# Reading a minibinder interface, mutation by mutation

Our target is an RNA polymerase sigma-70 factor from Bacteroidota.

Target sequence: MPQSPEVHYWIEQITLFGDHQAFEKLYLHYYDHLFKFAFSIVKNEKSAEEIVSDTFLNIWRNRLRLLEIENIKLYLYVSVKNLSLRHIRKNKGRGTYWLDDHLIEEIGATTQNPEDLLVTKELFYTIQQAIEELPPKCKLIFKMVREDGMKYKEIAQLLSISVKTIDAQMAIASKRILESIKLSVKK

Starting minibinder: MPRPTPSRRARMLERMKELMREAIEAKLEEMTIIAALQIVFGLTDREARIELKEFLRETGMEGVYDVKV

Predicted complex (target, then binder):
């Protein structure tokens, strides 16, 4: 999926003119996605808010170099990941792989809506419920692909996993979502 | 003779066909199958209808659903 022309325009205005309104639009555009990602790592609303705020403060501080960033979405996710991992190391210390299912907290509500998919509200919510019932690692990867529009290579880089692993998780998601739909129809 | 490596697109196509096969075996309604294709694989409504219509043609099940593109 191509990157939004609006995002590129905002980056230009921020870089070339220090445009605070463009910066606010960039922030609002990514906030919910980045907050939910940070929360999945730090498991604390206040800390997740601070991490996203710090990420965007760093964007503003480095605004003259923003046009050098080829993929701002991936850059923001990497920044949030790094700050989130630094936060949990500072407070908890131990080297458990954070991507394990039991270490990922609930990922927040979808950003999609029924009108975008041309489906009934009932069917949309049935499918959304199935997505929310996915195992945490599977759900994280699925939402990054389908809701956040991330490419497999971007996710592989972000999470330090192989494309093969992403393929496997997407296959698991497909199977579980279909099973949930089948159960909801067969009362 | 060298063997072609499956592309990521070919693997995604096989997963779409598996979903459609299982959904049809479970006798899900056409609209449910279309919605699942859209959400799971990120297809538009039209793309999902094209994929389902082609799958039905390839498997000889064109009479099971009357898919409009």
């Amino acid at each position: 999926m191509p990157q939004s022309p609006e995002v590129h325009y905002w980056i230009e205005q921020i870089t070339l003119f220090g445009d605070h309104q463009a910066f606010e639009k960039l922030y609002l555009h990514y906030y919910d996605h980045l907050f939910k990602f940070a929360f999945s790592i730090v498991k604390n609303e206040k800390s997740a808010e601070e991490i996203v705020s710090d990420t965007f403060l760093n964007i503003w501080r480095n605004r003259l170099r923003l046009l050098e960033i080829e993929n701002i979405k991936l850059y923001l996710y990497v920044s949030v990941k790094n700050l989130s991992l630094r936060h949990i190391r500072k407070n908890k210390g131990r080297g458990t792989y954070w991507l394990d299912d039991h270490l990922i907290e609930e990922i927040g509500a979808t950003t999609q809506n029924p009108e975008d998919l041309l489906v009934t509200k009932e069917l949309f919510y049935t499918i959304q419920q199935a997505i929310e019932e996915l195992p945490p690692k599977c759900k994280l990867i699925f939402k990054m692909v389908r809701e956040d529009g991330m490419k497999y290579k971007e996710i592989a880089q972000l999470l330090s996993i192989s494309v093969k692993t992403i393929d496997a998780q997407m296959a698991i998601a497909s199977k579980r979502i279909l099973e949930s739909i089948k159960l909801s129809v067969k009362k | 003779m060298p063997r072609p490596t499956p592309s990521r697109r070919a693997r995604m196509l096989e997963r779409m066909k598996e979903l459609m096969r299982e959904a049809i075996e479970a006798k899900l309604e056409e609209m449910t199958i279309i919605a699942a294709l859209q959400i799971v694989f990120g297809l538009t409504d039209r793309e999902a209808r094209i994929e389902l219509k082609e799958f039905l043609r390839e498997t000889g099940m064109e009479g099971v659903y009357d898919v409009k593109v």

Every structure and effect we discuss is predicted, and none rests on a binding measurement.

## 1. R8I/L28M

We begin with R8I/L28M, which is predicted to bind worse than its parent, the starting design. In the parent, Arg8 on helix 1 rests against target Tyr152, and the loop residue Leu28 meets target Lys182 and Val185. The variant cannot be placed reliably, so we have no new contacts to read and cannot divide the blame. We keep the parent.

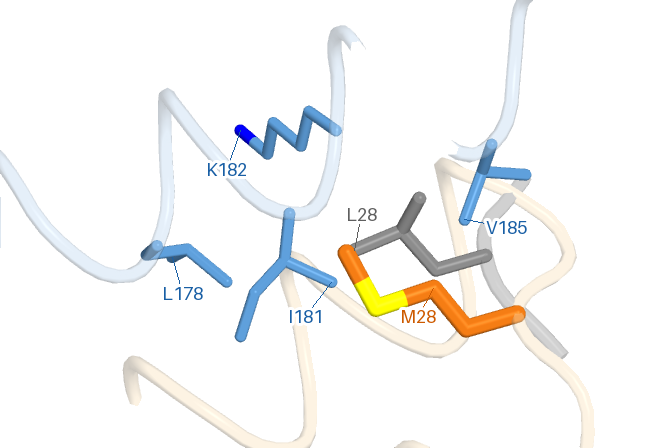
L28M near target Leu178, Ile181, Lys182 and Val185, with the old side chain gray, the new one orange and target residues blue. In every panel, a dashed line is a polar contact in that particular model; the discussion ignores those that don't recur across predictions.

## 2. F41Y/D45F

With F41Y/D45F, computed binding is about the same. On binder helix 2, Phe41 makes a backbone hydrogen bond to target Arg146, whereas Tyr41 only brushes target Arg146 and Ser174. On helix 3, Phe45 settles against target Leu118, which Asp45 hardly reaches. Perhaps gain and loss cancel; neither mutation is kept.

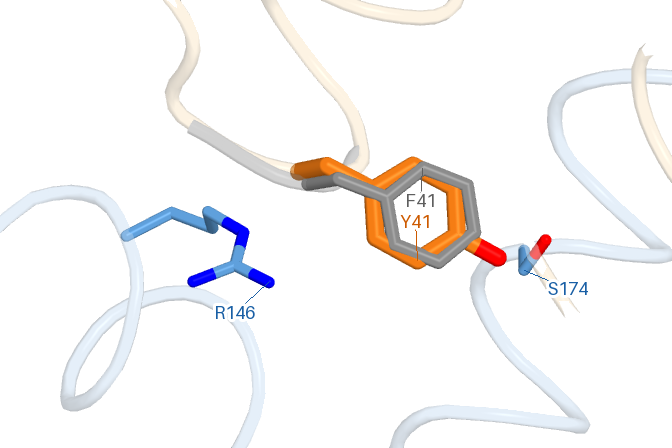
F41Y beside target Arg146 and Ser174.

## 3. A26E/T32W

A26E/T32W roughly matches the parent in silico. Binder Glu26 keeps alanine's contact with target Lys182 and adds a salt bridge to target Lys186. Binder Trp32 keeps threonine's contact with target Leu123 and extends to target Thr126, Ile181 and Val185, while binder Met31 also reaches that leucine. The contacts do not explain why a fuller interface brings no benefit. The parent stays.

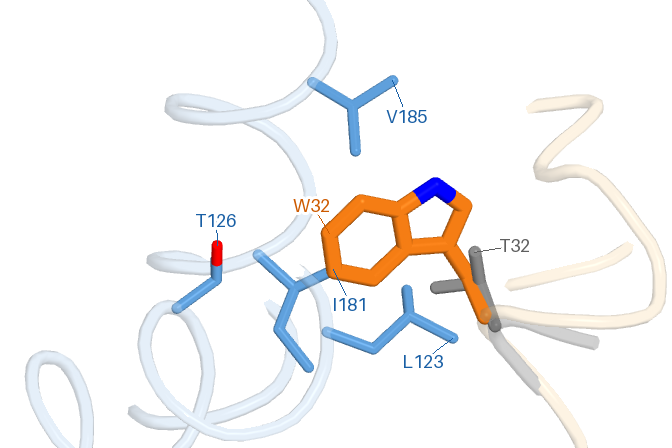
T32W with target Leu123, Thr126, Ile181 and Val185.

## 4. R3N

The single mutation R3N leaves predicted binding essentially unchanged. Position 3 lies in the binder's opening loop, where neither arginine nor asparagine holds a steady contact with the target, so there is presumably little to lose. We stay with the starting design.

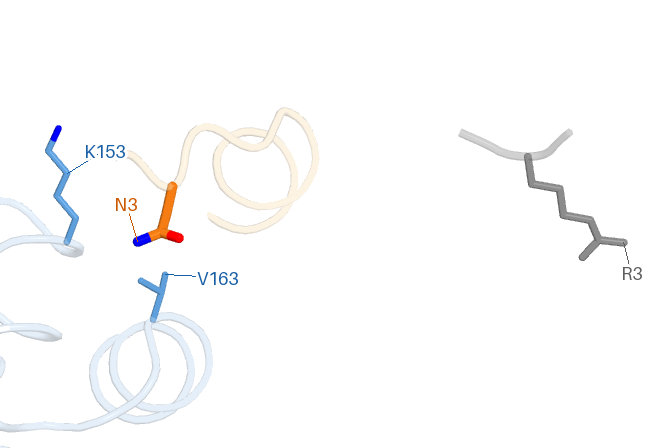
R3N with target Lys153 and Val163, the old binder overlaid on the new pose.

## 5. R3N/R8E

R3N/R8E is predicted to bind better, and it becomes the parent. Binder Glu8 lies against target Tyr152, as arginine does, and adds a hydrogen bond to its backbone. Binder Asn3 now grazes target Met1 and Lys151. Elsewhere, binder Ala35 picks up target Val119, and binder Phe41 loses its backbone bond to target Arg146.

Since R3N alone is neutral, the comparison points to R8E, at least alongside Asn3. Besides the new bond, a negative charge may suit a tyrosine flanked by target Lys151 and Lys153.

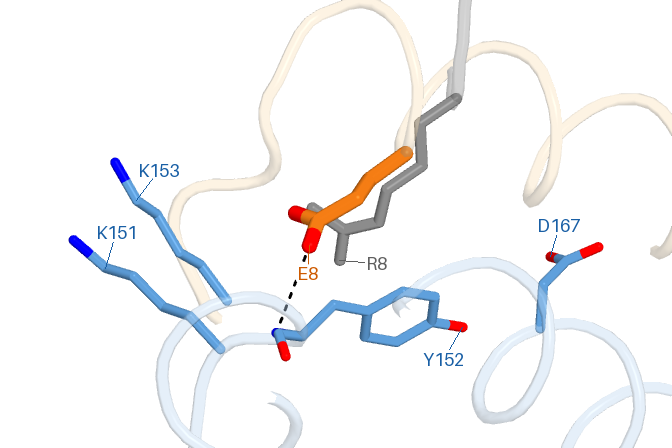
R8E among target Lys151, Tyr152, Lys153 and Asp167.

## 6. R15K/F41L

Computed binding goes down sharply with R15K/F41L, and we discard both. The parent's Arg15, on helix 1, hydrogen-bonds to target Tyr152, forms a salt bridge with target Asp167 and leans on target Ala171. Its Phe41 only skims target Arg146 and Ser174.

The variant has no dependable bound arrangement. Lysine keeps the charge but lacks arginine's flat, branched tip, which can serve several partners at once. That may matter, but so may losing the ring at position 41.

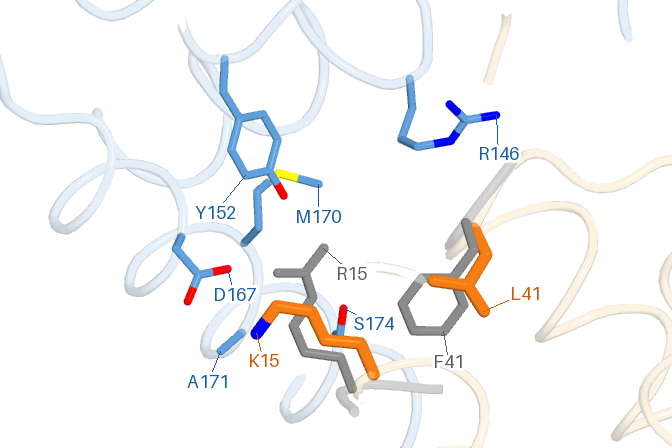
R15K/F41L with target Arg146, Tyr152, Asp167, Ala171 and Ser174.

## 7. N3W/A35M

N3W/A35M underperforms in silico, so the parent stands. Binder Trp3 retains only a faint touch on target Lys151. On helix 2, Ala35 contacts target Val119 and Leu123, while Met35 reaches target Thr120, Leu123 and Phe124. Meanwhile, binder Ile39 and Asp45 lose target Leu117 and Leu118, respectively. The longer methionine may nudge its neighbours away, though this step does not isolate it.

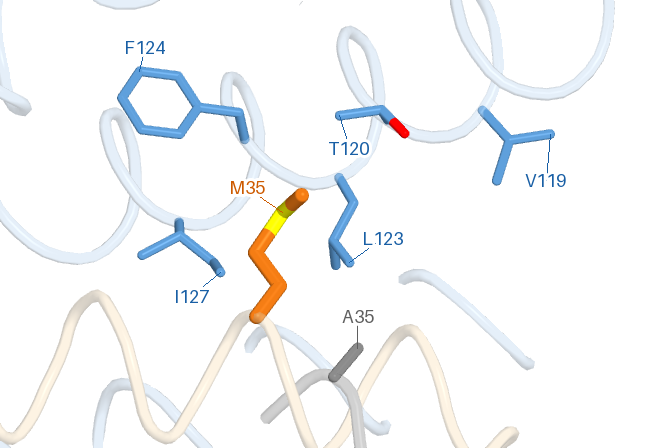
A35M with target Val119, Thr120, Leu123, Phe124 and Ile127.

## 8. P2D/L28F

By the model, P2D/L28F is far less likely to bind. Both sites are in binder loops: Pro2 lightly touches target Gly149 and Lys151, and Leu28 rests on target Lys182. A rigid ring might fit poorly in leucine's place, or losing proline might loosen the opening loop. With no trustworthy placement we cannot tell, and we drop both.

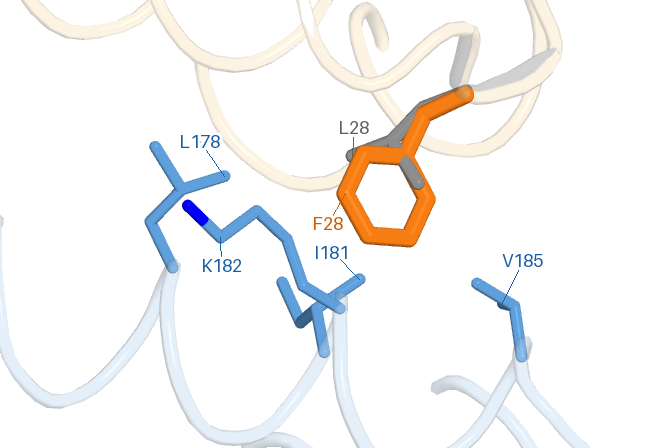
L28F, overlaid on the parent's pose, near target Leu178, Ile181, Lys182 and Val185.

## 9. I39W/F41W

I39W/F41W is about as good a predicted binder as the parent. On helix 2, Ile39 contacts target Leu117 and Ile127 and makes a backbone hydrogen bond to target Arg146. Trp39 lacks that bond but additionally covers target Phe124, Gln128 and Ile131. Binder Trp41 takes over the bond and sits more firmly on target Ser174 than phenylalanine does.

However, binder Glu8 loses its packing with target Tyr152, and binder Asp45 with target Leu118, possibly offsetting the gains. Neither tryptophan goes forward.

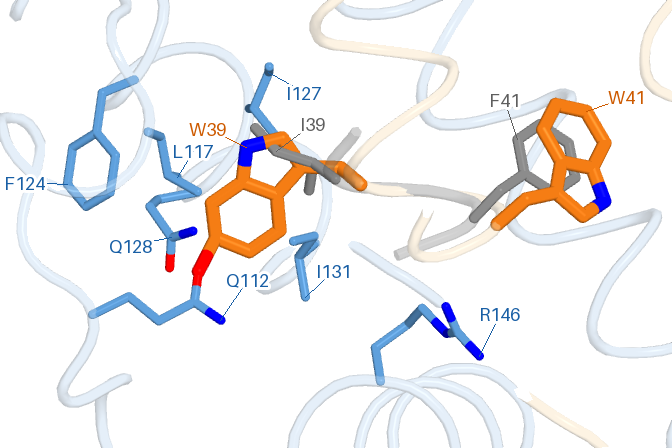
I39W/F41W with target Leu117, Phe124, Ile127, Gln128, Ile131 and Arg146.

## 10. L28E

L28E is predicted to bind far worse, and here one mutation bears the cost. Binder Leu28 lies against target Lys182, so you might expect glutamate to form a salt bridge. Instead, no reliable complex emerges. Remember that much of a lysine side chain is hydrocarbon, and this one has hydrophobic neighbours. The patch probably favors a nonpolar partner, and steps 1 and 8 hint that shape matters too. Leucine stays.

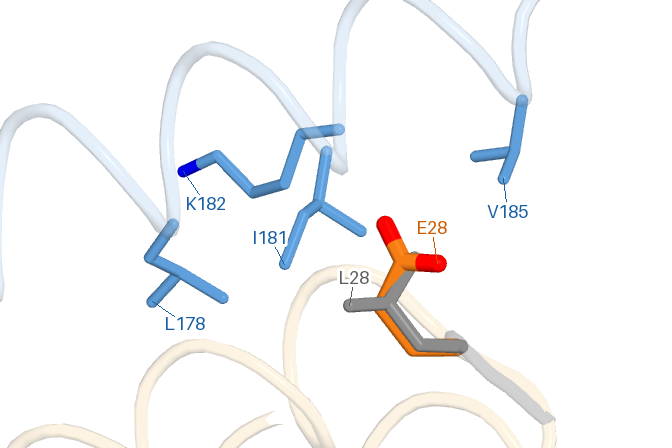
L28E, overlaid on the parent's pose, with target Leu178, Ile181, Lys182 and Val185.

## 11. L19F

With L19F, computed binding goes up by a large margin, giving us a new parent. On binder helix 1, Leu19 scarcely reaches target Leu178, whereas Phe19 presses against both that leucine and target Ser174. The larger ring plausibly fills space that leucine leaves empty. Notice that the gain comes even though binder Ile39 gives up its backbone hydrogen bond to target Arg146.

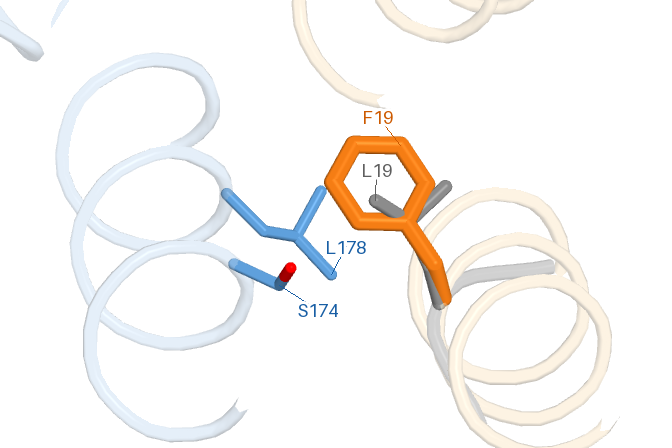
L19F beside target Ser174 and Leu178.

## 12. A35F/V40N

A35F/V40N is a much poorer predicted binder and is not kept. On helix 2, Phe35 adds target Phe124 and Ile127 to alanine's contact with target Leu123. Binder Asn40 retains valine's partners, target Ser174 and Ile177, and hydrogen-bonds to the serine.

Those contacts alone do not explain the fall. Burying an amide may cost more than one hydrogen bond repays, or the ring may crowd the interface.

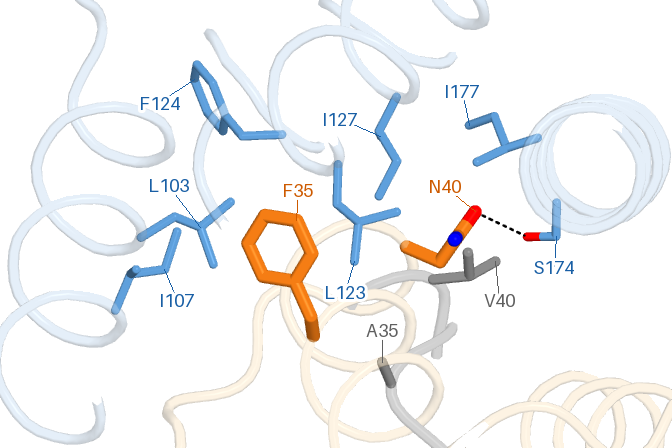
A35F/V40N with target Leu123, Phe124, Ile127, Ser174 and Ile177.

## 13. E8W/V40H

E8W/V40H underperforms badly in silico, leaving the parent in place. There, Glu8 lies on target Tyr152, and Val40 nestles against target Ser174 and Ile177. The variant's position is too uncertain to give contacts. Histidine may be too large and polar for valine's site, but tryptophan also removes the glutamate favored in step 5, so either could be responsible.

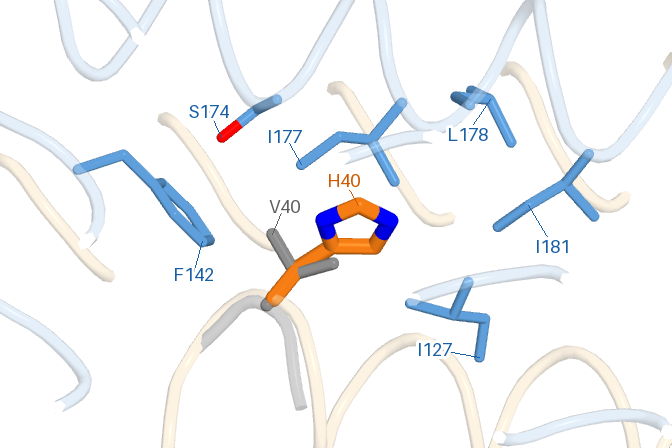
V40H, overlaid on the parent's pose, among target Ile127, Phe142, Ser174, Ile177, Leu178 and Ile181.

## 14. R15Q/V40K

The model makes R15Q/V40K far less likely to bind, and finds no convincing placement for it. Glutamine cannot reproduce the salt bridge from binder Arg15 to target Asp167, and may disturb its contacts with target Tyr152 and Ala171. Lysine brings a charge to where binder Val40 meets target Ser174 and Ile177. Either could be costly, and we keep neither.

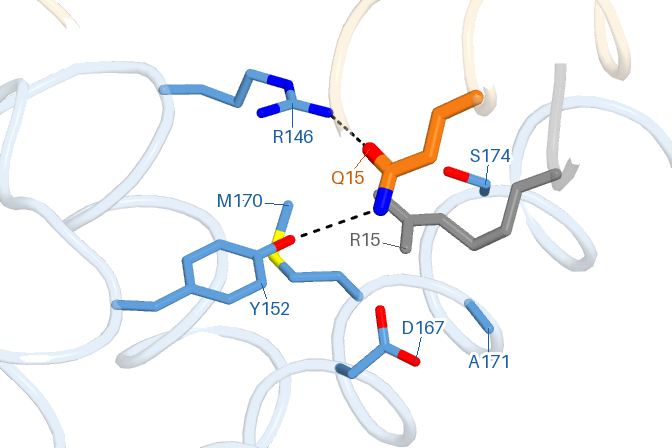
R15Q with target Tyr152, Asp167, Met170 and Ala171.

## 15. T32N

T32N is predicted to bind worse, so threonine stays. Both side chains reach target Leu123 from helix 2, and binder Phe41 even regains its backbone bond to target Arg146, so the contacts offer no clear cause. Threonine's methyl group may suit the leucine better than an amide does. That would fit step 3, where the largely nonpolar tryptophan is tolerated.

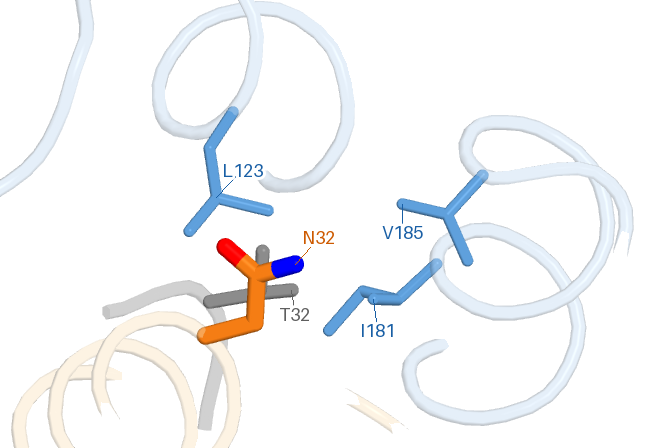
T32N near target Leu123, Ile181 and Val185.

## 16. P4L/D45N

P4L/D45N outperforms the parent in silico, and we keep both mutations. Neither Pro4 nor Asp45 holds a steady target contact in the parent. Now Leu4, in the binder's opening loop, lies against target Tyr152, and Asn45, on helix 3, meets target Leu118. Binder Asn3 also gains a hydrogen bond to the backbone of target Gly149 and a contact with target Lys151. Both regions seem better seated, although we cannot apportion the credit.

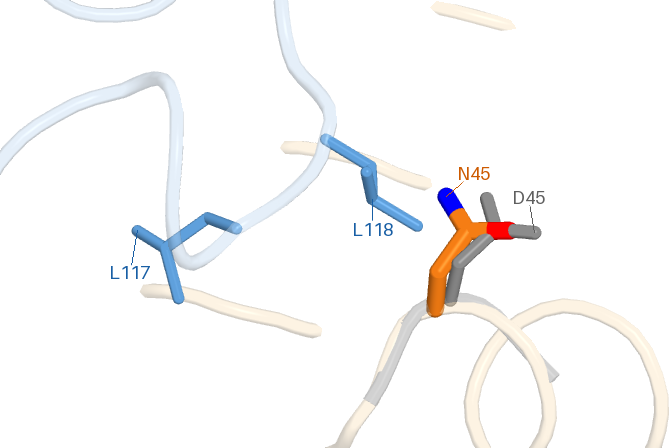
D45N beside target Leu117 and Leu118.

## What this target wants from a binder

Our best design carries R3N/P4L/R8E/L19F/D45N. It is predicted to bind far better than the start, with a confidently modelled interface.

Final sequence: MPNLTPSERARMLERMKEFMREAIEAKLEEMTIIAALQIVFGLTNREARIELKEFLRETGMEGVYDVKV

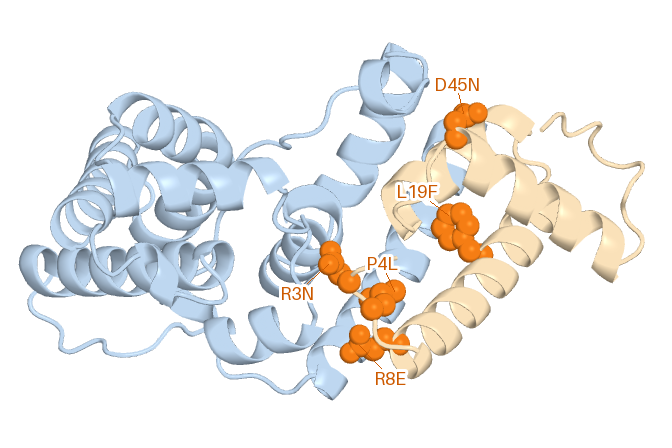
The whole final complex, target pale blue and binder pale orange, with side chains that differ from the start as orange spheres.

On binder helix 1, the predictions favor phenylalanine at 19 against target Ser174 and Leu178, and glutamate at 8 beside target Tyr152. Binder Arg11 and Arg15 both pair with target Asp167. Arg15 looks worth preserving, though it is only ever changed in double mutants.

Around helix 2, they favor modest side chains with nonpolar surface: leucine at loop position 28 against target Lys182, threonine at 32 and alanine at 35 against target Leu123, and valine at 40 against target Ser174 and Ile177. Isoleucine at 39 suffices for target Leu117 and Ile127. At the edges, the favored combination sets binder Asn3 and Leu4 along the target's Gly149 to Tyr152 stretch, with binder Asn45 on target Leu118.

The clearest things to avoid are glutamate at 28 and asparagine at 32. Paired mutations also warn against polar or charged residues at 40 and bulk at 35. And extra contacts alone are no guide: the variants with tryptophan at 32, or at 39 and 41, reach new target residues without improving predicted binding.